# Side-chain changes in a minibinder against a DUF86 protein

The target is a DUF86 domain-containing protein from Clostridia, and the sequence used here may be a single domain of it. The binding site is mostly helical, with nonpolar side chains mixed among polar and charged ones.

Target sequence: MLEHQNKLSILKRVNFIYLEIEDLEQYKNSTFEEYRKDRFIRRNVERIIENIANAIIDILKIIIANSDVQVPDFYREMILKLSEFNIIDIALATSIAEVARLHNILAHQYLDIRWEYLKNFIDEK

Starting binder, 66 residues: SMFLASYIDILIVLYRMYDETAQKIKDLEEAGDPELEEELEEAKEAFAEIEKRIPRFEKLKAKAQQ

In silico complex, binder last:
């Protein structure tokens, strides 16, 4: 159960993330005006990045399920819980916090602020 | 940056699974128990998948660090 099936579940999500990152390449040279005017560009970019974020969180949930700690309700609480167990170093905890910020930006911000944030994702590759 | 942090997270998970699976294969081979041959084959298949994915993410990490 835990050893094999959990490893397969993690590897499936890792491969999905890799493919989503490759798909994001299509938008390497996209501009704010294209994002603003073309709802299909907007939908695809936001969905790809959201898919990556959700898959990372799903992987962490699998890892946490093998511990005594209850899964936290908030991303900030999740970072604190992971640090307490010394399971994840500071770099991983930072990544979880940044994914939580992505979710908040996509849920709450106007398009120009969303694009600035999403463009940083695109440019990092 | 966010993608660099994500690549690092994924690599930490992959290297942990690499070490655990390598140790499991070693233990199963030392036991030499015919009843555990399916478990050994499963461990070898998982190890091969982990080995495929590590270089892909190391390359992504290296590009993100430039």
């Amino acid at each position: 159960m835990l050893e094999h099936q959990n490893k397969l579940s993690i590897l499936k999500r890792v491969n999905f993330i890799y493919l989503e990152i490759e798909d994001l390449e299509q938008y390497k040279n996209s501009t704010f005006e294209e994002y603003r005017k073309d709802r299909f560009i907007r939908r695809n970019v936001e969905r790809i990045i959201e898919n990556i974020a959700n898959a990372i969180i799903d992987i962490l949930k699998i890892i946490i399920a093998n511990s005594d700690v209850q899964v936290p309700d908030f991303y900030r609480e999740m970072i604190l819980k992971l640090s307490e167990f010394n399971i994840i170093d500071i770099a991983l905890a930072t990544s979880i916090a940044e994914v939580a910020r992505l979710h908040n930006i996509l849920a709450h911000q106007y398009l120009d602020i969303r694009w600035e944030y999403l463009k940083n994702f695109i440019d990092e590759k | 940056s966010m993608f660099l942090a994500s690549y690092i997270d994924i690599l930490i998970v992959l290297y942990r699974m690499y070490d655990e699976t390598a140790q499991k294969i070693k233990d199963l081979e030392e036991a030499g128990d015919p009843e555990l041959e399916e478990e050994l084959e499963e461990a070898k298949e998982a190890f091969a998948e982990i080995e495929k994915r590590i270089p892909r993410f190391e390359k992504l990490k290296a590009k993100a660090q430039q």

In the starting design, binder helix 1 runs from target F121 past I59 and I63 to K7, while helix 2 lies along target H4, L11, V14 and Y18. All structures and changes in binding described here come from computer prediction, with no laboratory measurement. Each trial is compared with the parent, meaning the best design so far.

## Trial 1: M17F

M17F, in helix 1, sharply decreases predicted affinity. The methionine rests against target K7, I10 and L11, whereas the phenylalanine variant cannot be placed reliably on the target. A rigid ring may be too bulky for this spot. The parent keeps M17.

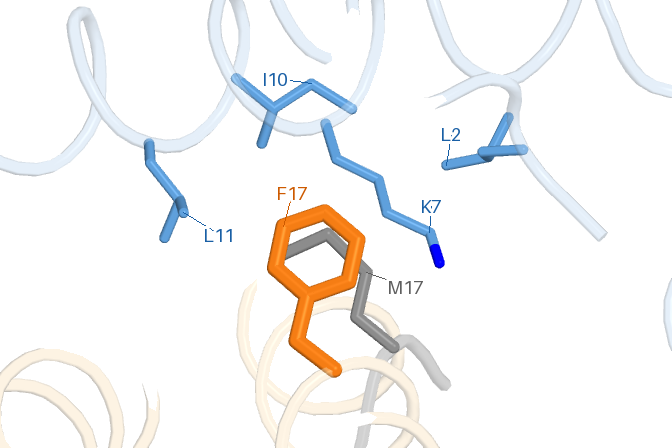
M17F beside target L2, K7, I10 and L11, with the old side chain gray, the new one orange and target residues blue. Dashes in these pictures mark polar contacts in a single prediction; some don't hold up in repeat predictions, and the text doesn't count them.

## Trial 2: R53Q

With R53Q, in helix 2, predicted affinity increases greatly. Arginine touches target L11 and V14 and hydrogen-bonds to the L11 backbone. Glutamine keeps the V14 contact and bonds instead to target N15, a natural partner because both amides can donate and accept hydrogen bonds.

The binder also shifts: its R56 bonds to target N15, and its L14 and E49 meet target V14 and L11, while its M2 and F3 leave target F121. The gain may reflect this whole rearrangement. R53Q is carried forward.

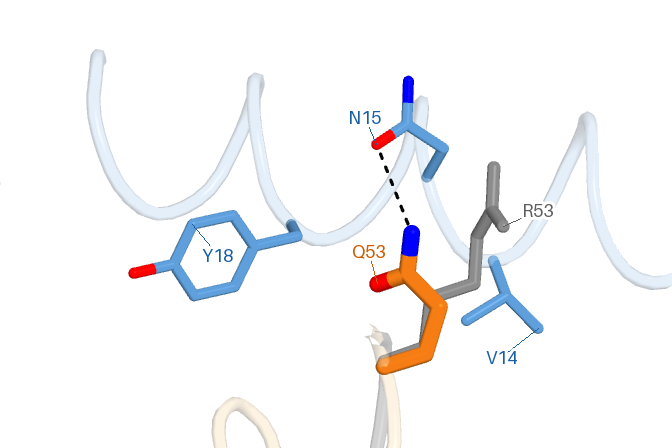
R53Q near target V14, N15 and Y18, with the old binder laid onto the new pose.

## Trial 3: R56M

Predicted affinity decreases with R56M, in helix 2. Methionine still lies against target Y18 but cannot replace arginine's hydrogen bond to target N15. The pose moves, and binder Q53 loses that partner too. Leaving N15 unpaired by the binder is a plausible cause, and R56 stays.

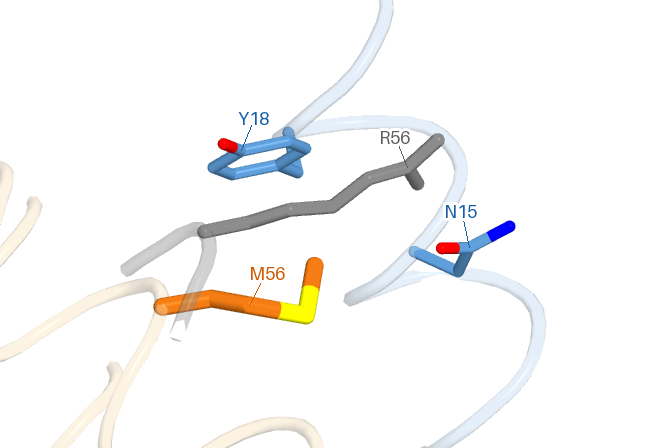
R56M with target N15 and Y18.

## Trial 4: F3K, D9F and A46M

Together, F3K and D9F in helix 1 and A46M in helix 2 increase predicted affinity. Position 3 trades nonpolar contacts with target L24, I49 and I52 for hydrogen bonds to the backbone of target F121, I122 and E124. Position 9 gives up a hydrogen bond to target H103 and sets a ring among target I59, L60, I63 and I96, whose nonpolar side chains suit it. At position 46, alanine only grazes target L11, while the longer methionine reaches target H4, K7 and L8.

The pose shifts as well, returning binder M2 to target E98 and F121. No single change can take the credit, and all three enter the parent.

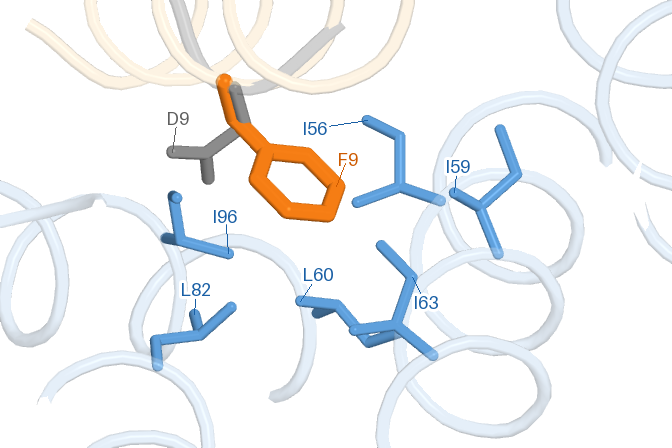
D9F among target I56, I59, L60, I63, L82 and I96, with the old binder laid onto the new pose.

## Trial 5: K3L

K3L leaves predicted affinity about the same. Leucine loses lysine's hydrogen bonds to the target backbone but sits against target F121 and I122, and binder S1 picks up a bond to the backbone of target E124. These exchanges may cancel out. The parent retains K3.

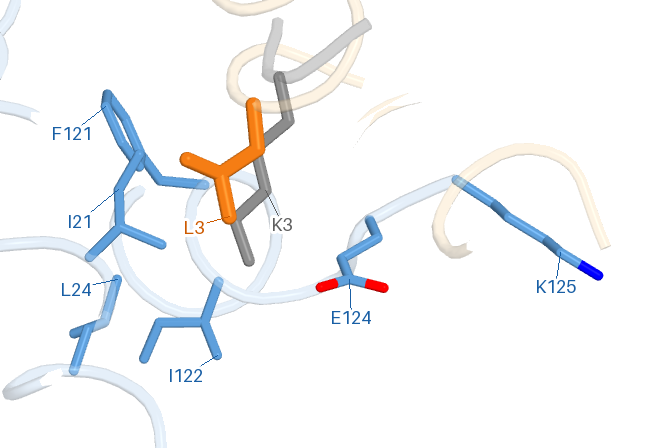
K3L with target I21, L24, F121, I122, E124 and K125.

## Trial 6: F9D, V13T and E20F

A large decrease in predicted affinity follows F9D, V13T and E20F, all in helix 1. Of the ring's nonpolar partners, aspartate retains only target L60. Threonine, like valine, touches target I10 and I63, but brings a hydroxyl to them. E20F removes a salt bridge with target K7 and a hydrogen bond to the target L2 backbone. Both the polar groups on a nonpolar surface and the lost bonds could contribute. None of the changes is kept.

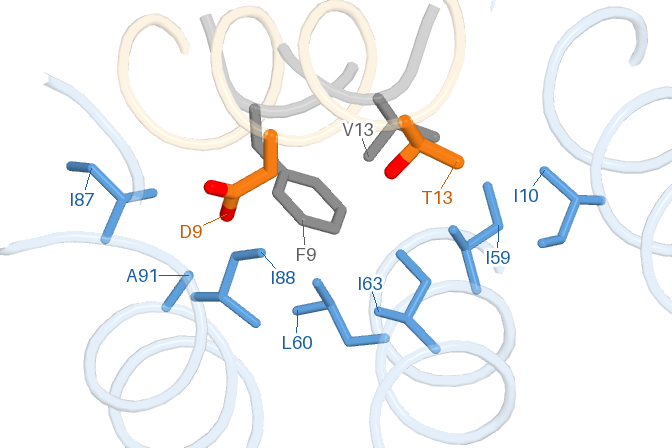
F9D and V13T near target I10, I59, L60 and I63.

## Trial 7: S6I

S6I, in helix 1, increases predicted affinity. Serine scarcely reaches target I56 and V99, whereas isoleucine fits against both and against target F121. With no other contacts changing, better filling of this hydrophobic pocket is the likely reason. I6 joins the parent.

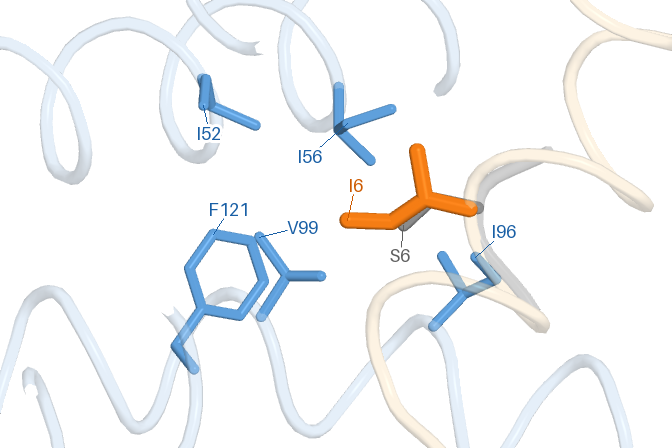
S6I among target I52, I56, I96, V99 and F121.

## Trial 8: K3F, M46S and E49L

Combining K3F with M46S and E49L in helix 2 decreases predicted affinity. Phenylalanine reaches target I21, L24 and I52 but forfeits lysine's backbone hydrogen bonds. Serine offers a hydrogen bond to target H4 in place of methionine's broader packing, and leucine touches target L11 just as glutamate does. Elsewhere, binder I6, F9 and V13 lose target F121, I63 and I10, respectively. Looser packing along helix 1 may matter, though the changes cannot be separated. The parent stands.

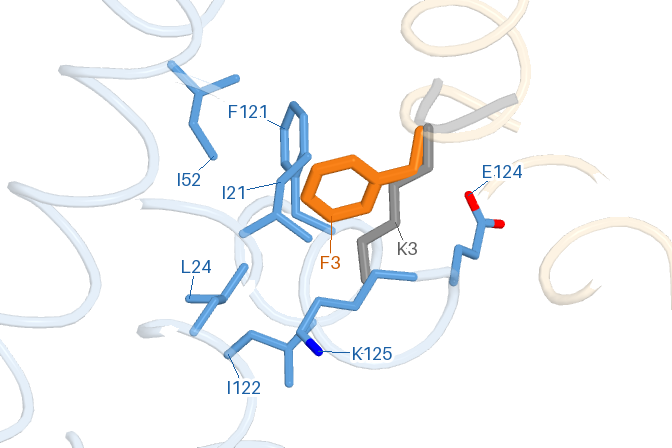
K3F with target I21, L24, I52, F121 and E124.

## Trial 9: M2K, A5I and F9T

Predicted affinity holds roughly steady with M2K, A5I and F9T in helix 1. Lysine keeps target E98 and F121 but loses V99 and L102. Isoleucine fails to hold alanine's contacts with target S95 and I96, and threonine merely brushes target L60 and A91.

The contacts do not explain why so much lost packing is tolerated. In this combination, at least, position 9 does not need a ring. The changes are not adopted.

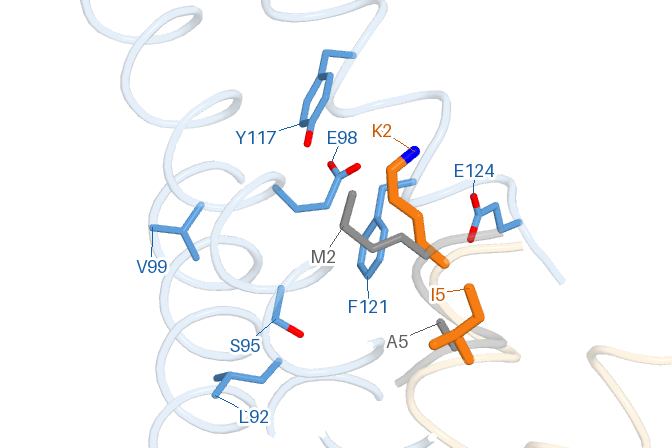
M2K and A5I near target L92, S95, E98, V99 and F121.

## Trial 10: I6Q, R56Y and K63E

I6Q, R56Y and K63E together decrease predicted affinity steeply. Glutamine loses target V99 and puts a polar amide beside target I56 and F121. Tyrosine preserves the contact with target Y18 but drops the hydrogen bond to N15. Position 63, late in helix 2, goes from marginal contact with target E25 and K125 to no lasting contact. Trials 7 and 3 make the first two changes reasonable suspects, but neither is isolated here. The parent is unchanged.

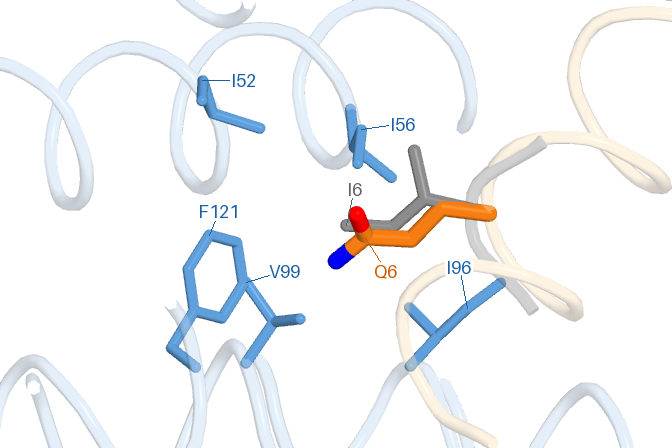
I6Q among target I52, I56, I96, V99 and F121.

## Trial 11: Q53Y

Q53Y makes little difference to predicted affinity. Although larger, tyrosine reproduces glutamine's packing against target V14 and N15 and its hydrogen bond to N15. Binder R56 loses its own bond to that residue, which suggests that the one from position 53 can suffice. Q53 remains.

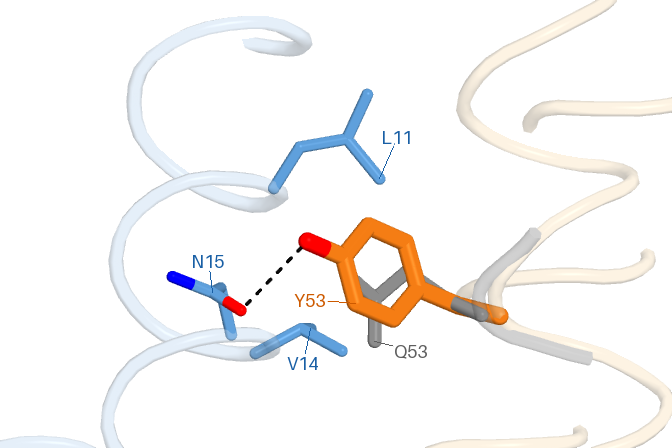
Q53Y with target L11, V14 and N15.

## Trial 12: R16A

After R16A, in helix 1, predicted affinity is essentially unchanged. Arginine only skims target I87 and alanine has no stable partner, so this side chain probably contributes little. The parent keeps R16.

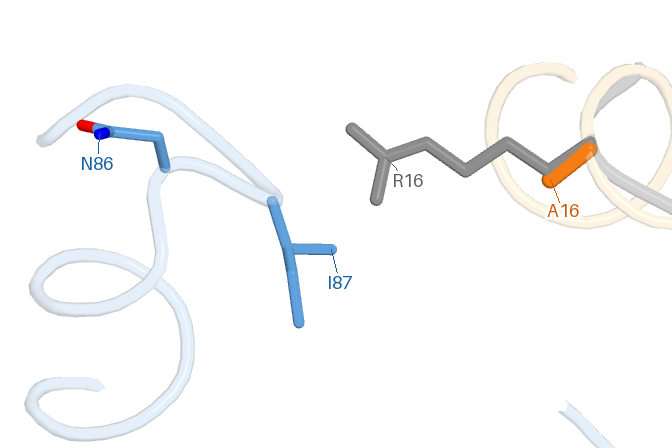
R16A beside target N86 and I87.

## Trial 13: M17Q

M17Q has no clear effect on predicted affinity. Glutamine retains target K7 but loses methionine's contacts with target L2, I10 and L11. Read alongside trial 1, this suggests that a flexible, unbranched shape matters more here than hydrophobicity. M17 stays.

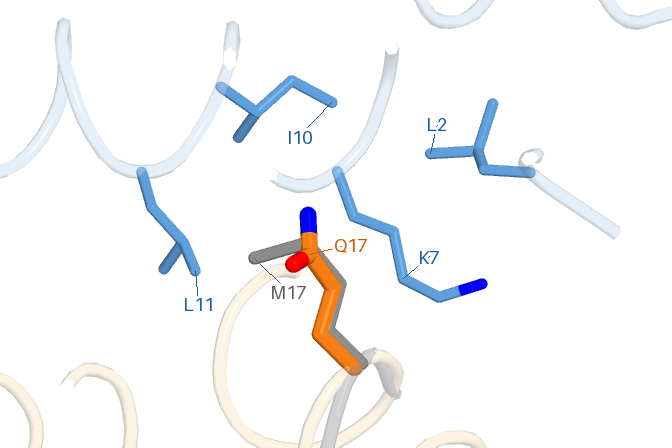
M17Q with target L2, K7, I10 and L11.

## Trial 14: Q53N

Predicted affinity stays about level with Q53N. The shorter amide still touches target V14 and hydrogen-bonds to target N15, which also gains a bond from binder E49. Glutamine, tyrosine and asparagine all make the N15 bond that arginine lacks at this position, which may explain their similar outcomes. The parent retains Q53.

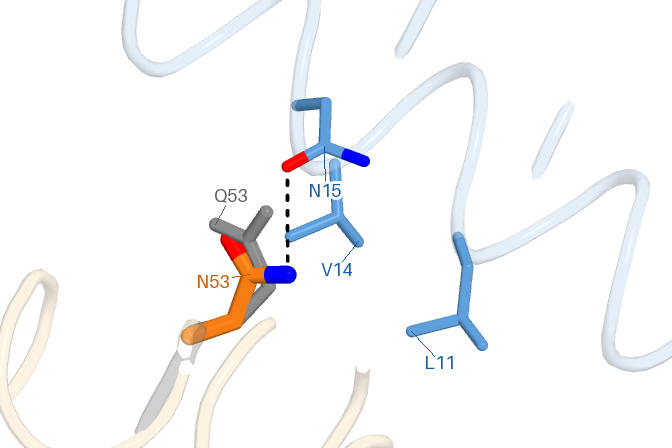
Q53N with target L11, V14 and N15.

## Trial 15: K3F, I12F and R16F

The helix 1 changes K3F, I12F and R16F decrease predicted affinity. Position 3 again loses its hydrogen bonds to the target backbone. Position 12 moves from target I88 to M78, and position 16 reaches target L2. Meanwhile binder I6 loses target V99 and F121. As in trial 8, a ring at position 3 accompanies poorer packing at position 6, although neither trial tests it alone. These changes are dropped.

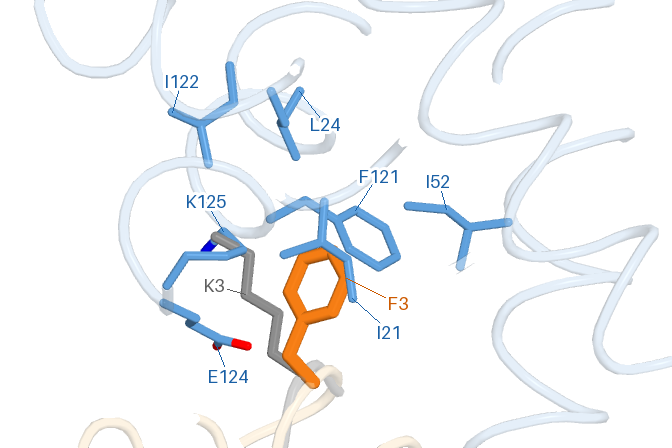
K3F near target I52, F121, I122, E124 and K125.

## Trial 16: T21E

With T21E, in helix 1, predicted affinity is much the same. Threonine hardly touches target K7, while glutamate forms a salt bridge with it. That lysine already pairs with binder E20, which now loses its bond to the target L2 backbone, so the new bridge may add little overall. T21 stays.

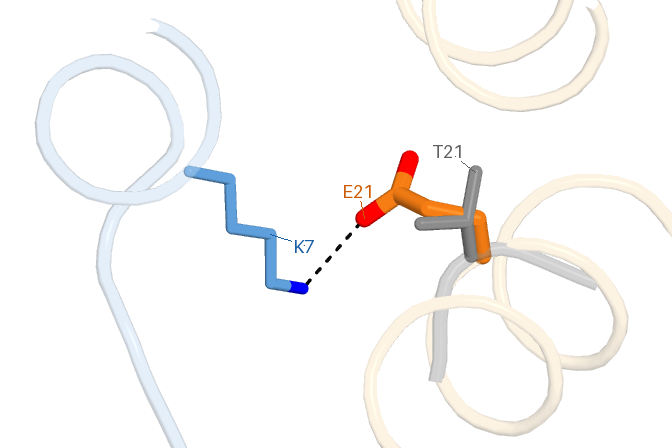
T21E with target K7.

## The final design

The best design is the parent established in trial 7. It carries F3K, S6I, D9F, A46M and R53Q, and its predicted affinity is far above that of the start, with a confidently modelled interface.

Final sequence: SMKLAIYIFILIVLYRMYDETAQKIKDLEEAGDPELEEELEEAKEMFAEIEKQIPRFEKLKAKAQQ

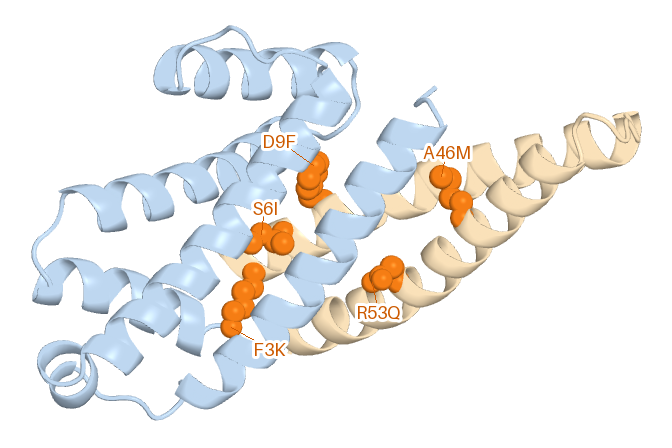
The whole final complex, with the target pale blue, the binder pale orange and side chains that differ from the start as orange spheres.

## What this target wants from a binder

The predictions most clearly favor a nonpolar side chain such as isoleucine at binder position 6, filling the space between target I56, V99 and F121, and a hydrogen-bonding partner for target N15 at position 53. Glutamine, asparagine and tyrosine all serve there, supported by arginine at position 56.

With less certainty, they favor lysine or leucine at binder position 3, an uncharged residue at 9 and methionine at 46, along with keeping V13 and E20. Position 17 accepts flexible methionine or glutamine, while the changes tried alone at 16 and 21 make little difference.

The predictions argue against phenylalanine at binder position 17, arginine at 53 and methionine at 56. On the evidence of combined changes, they also disfavor phenylalanine at 3, glutamine at 6 and aspartate at 9.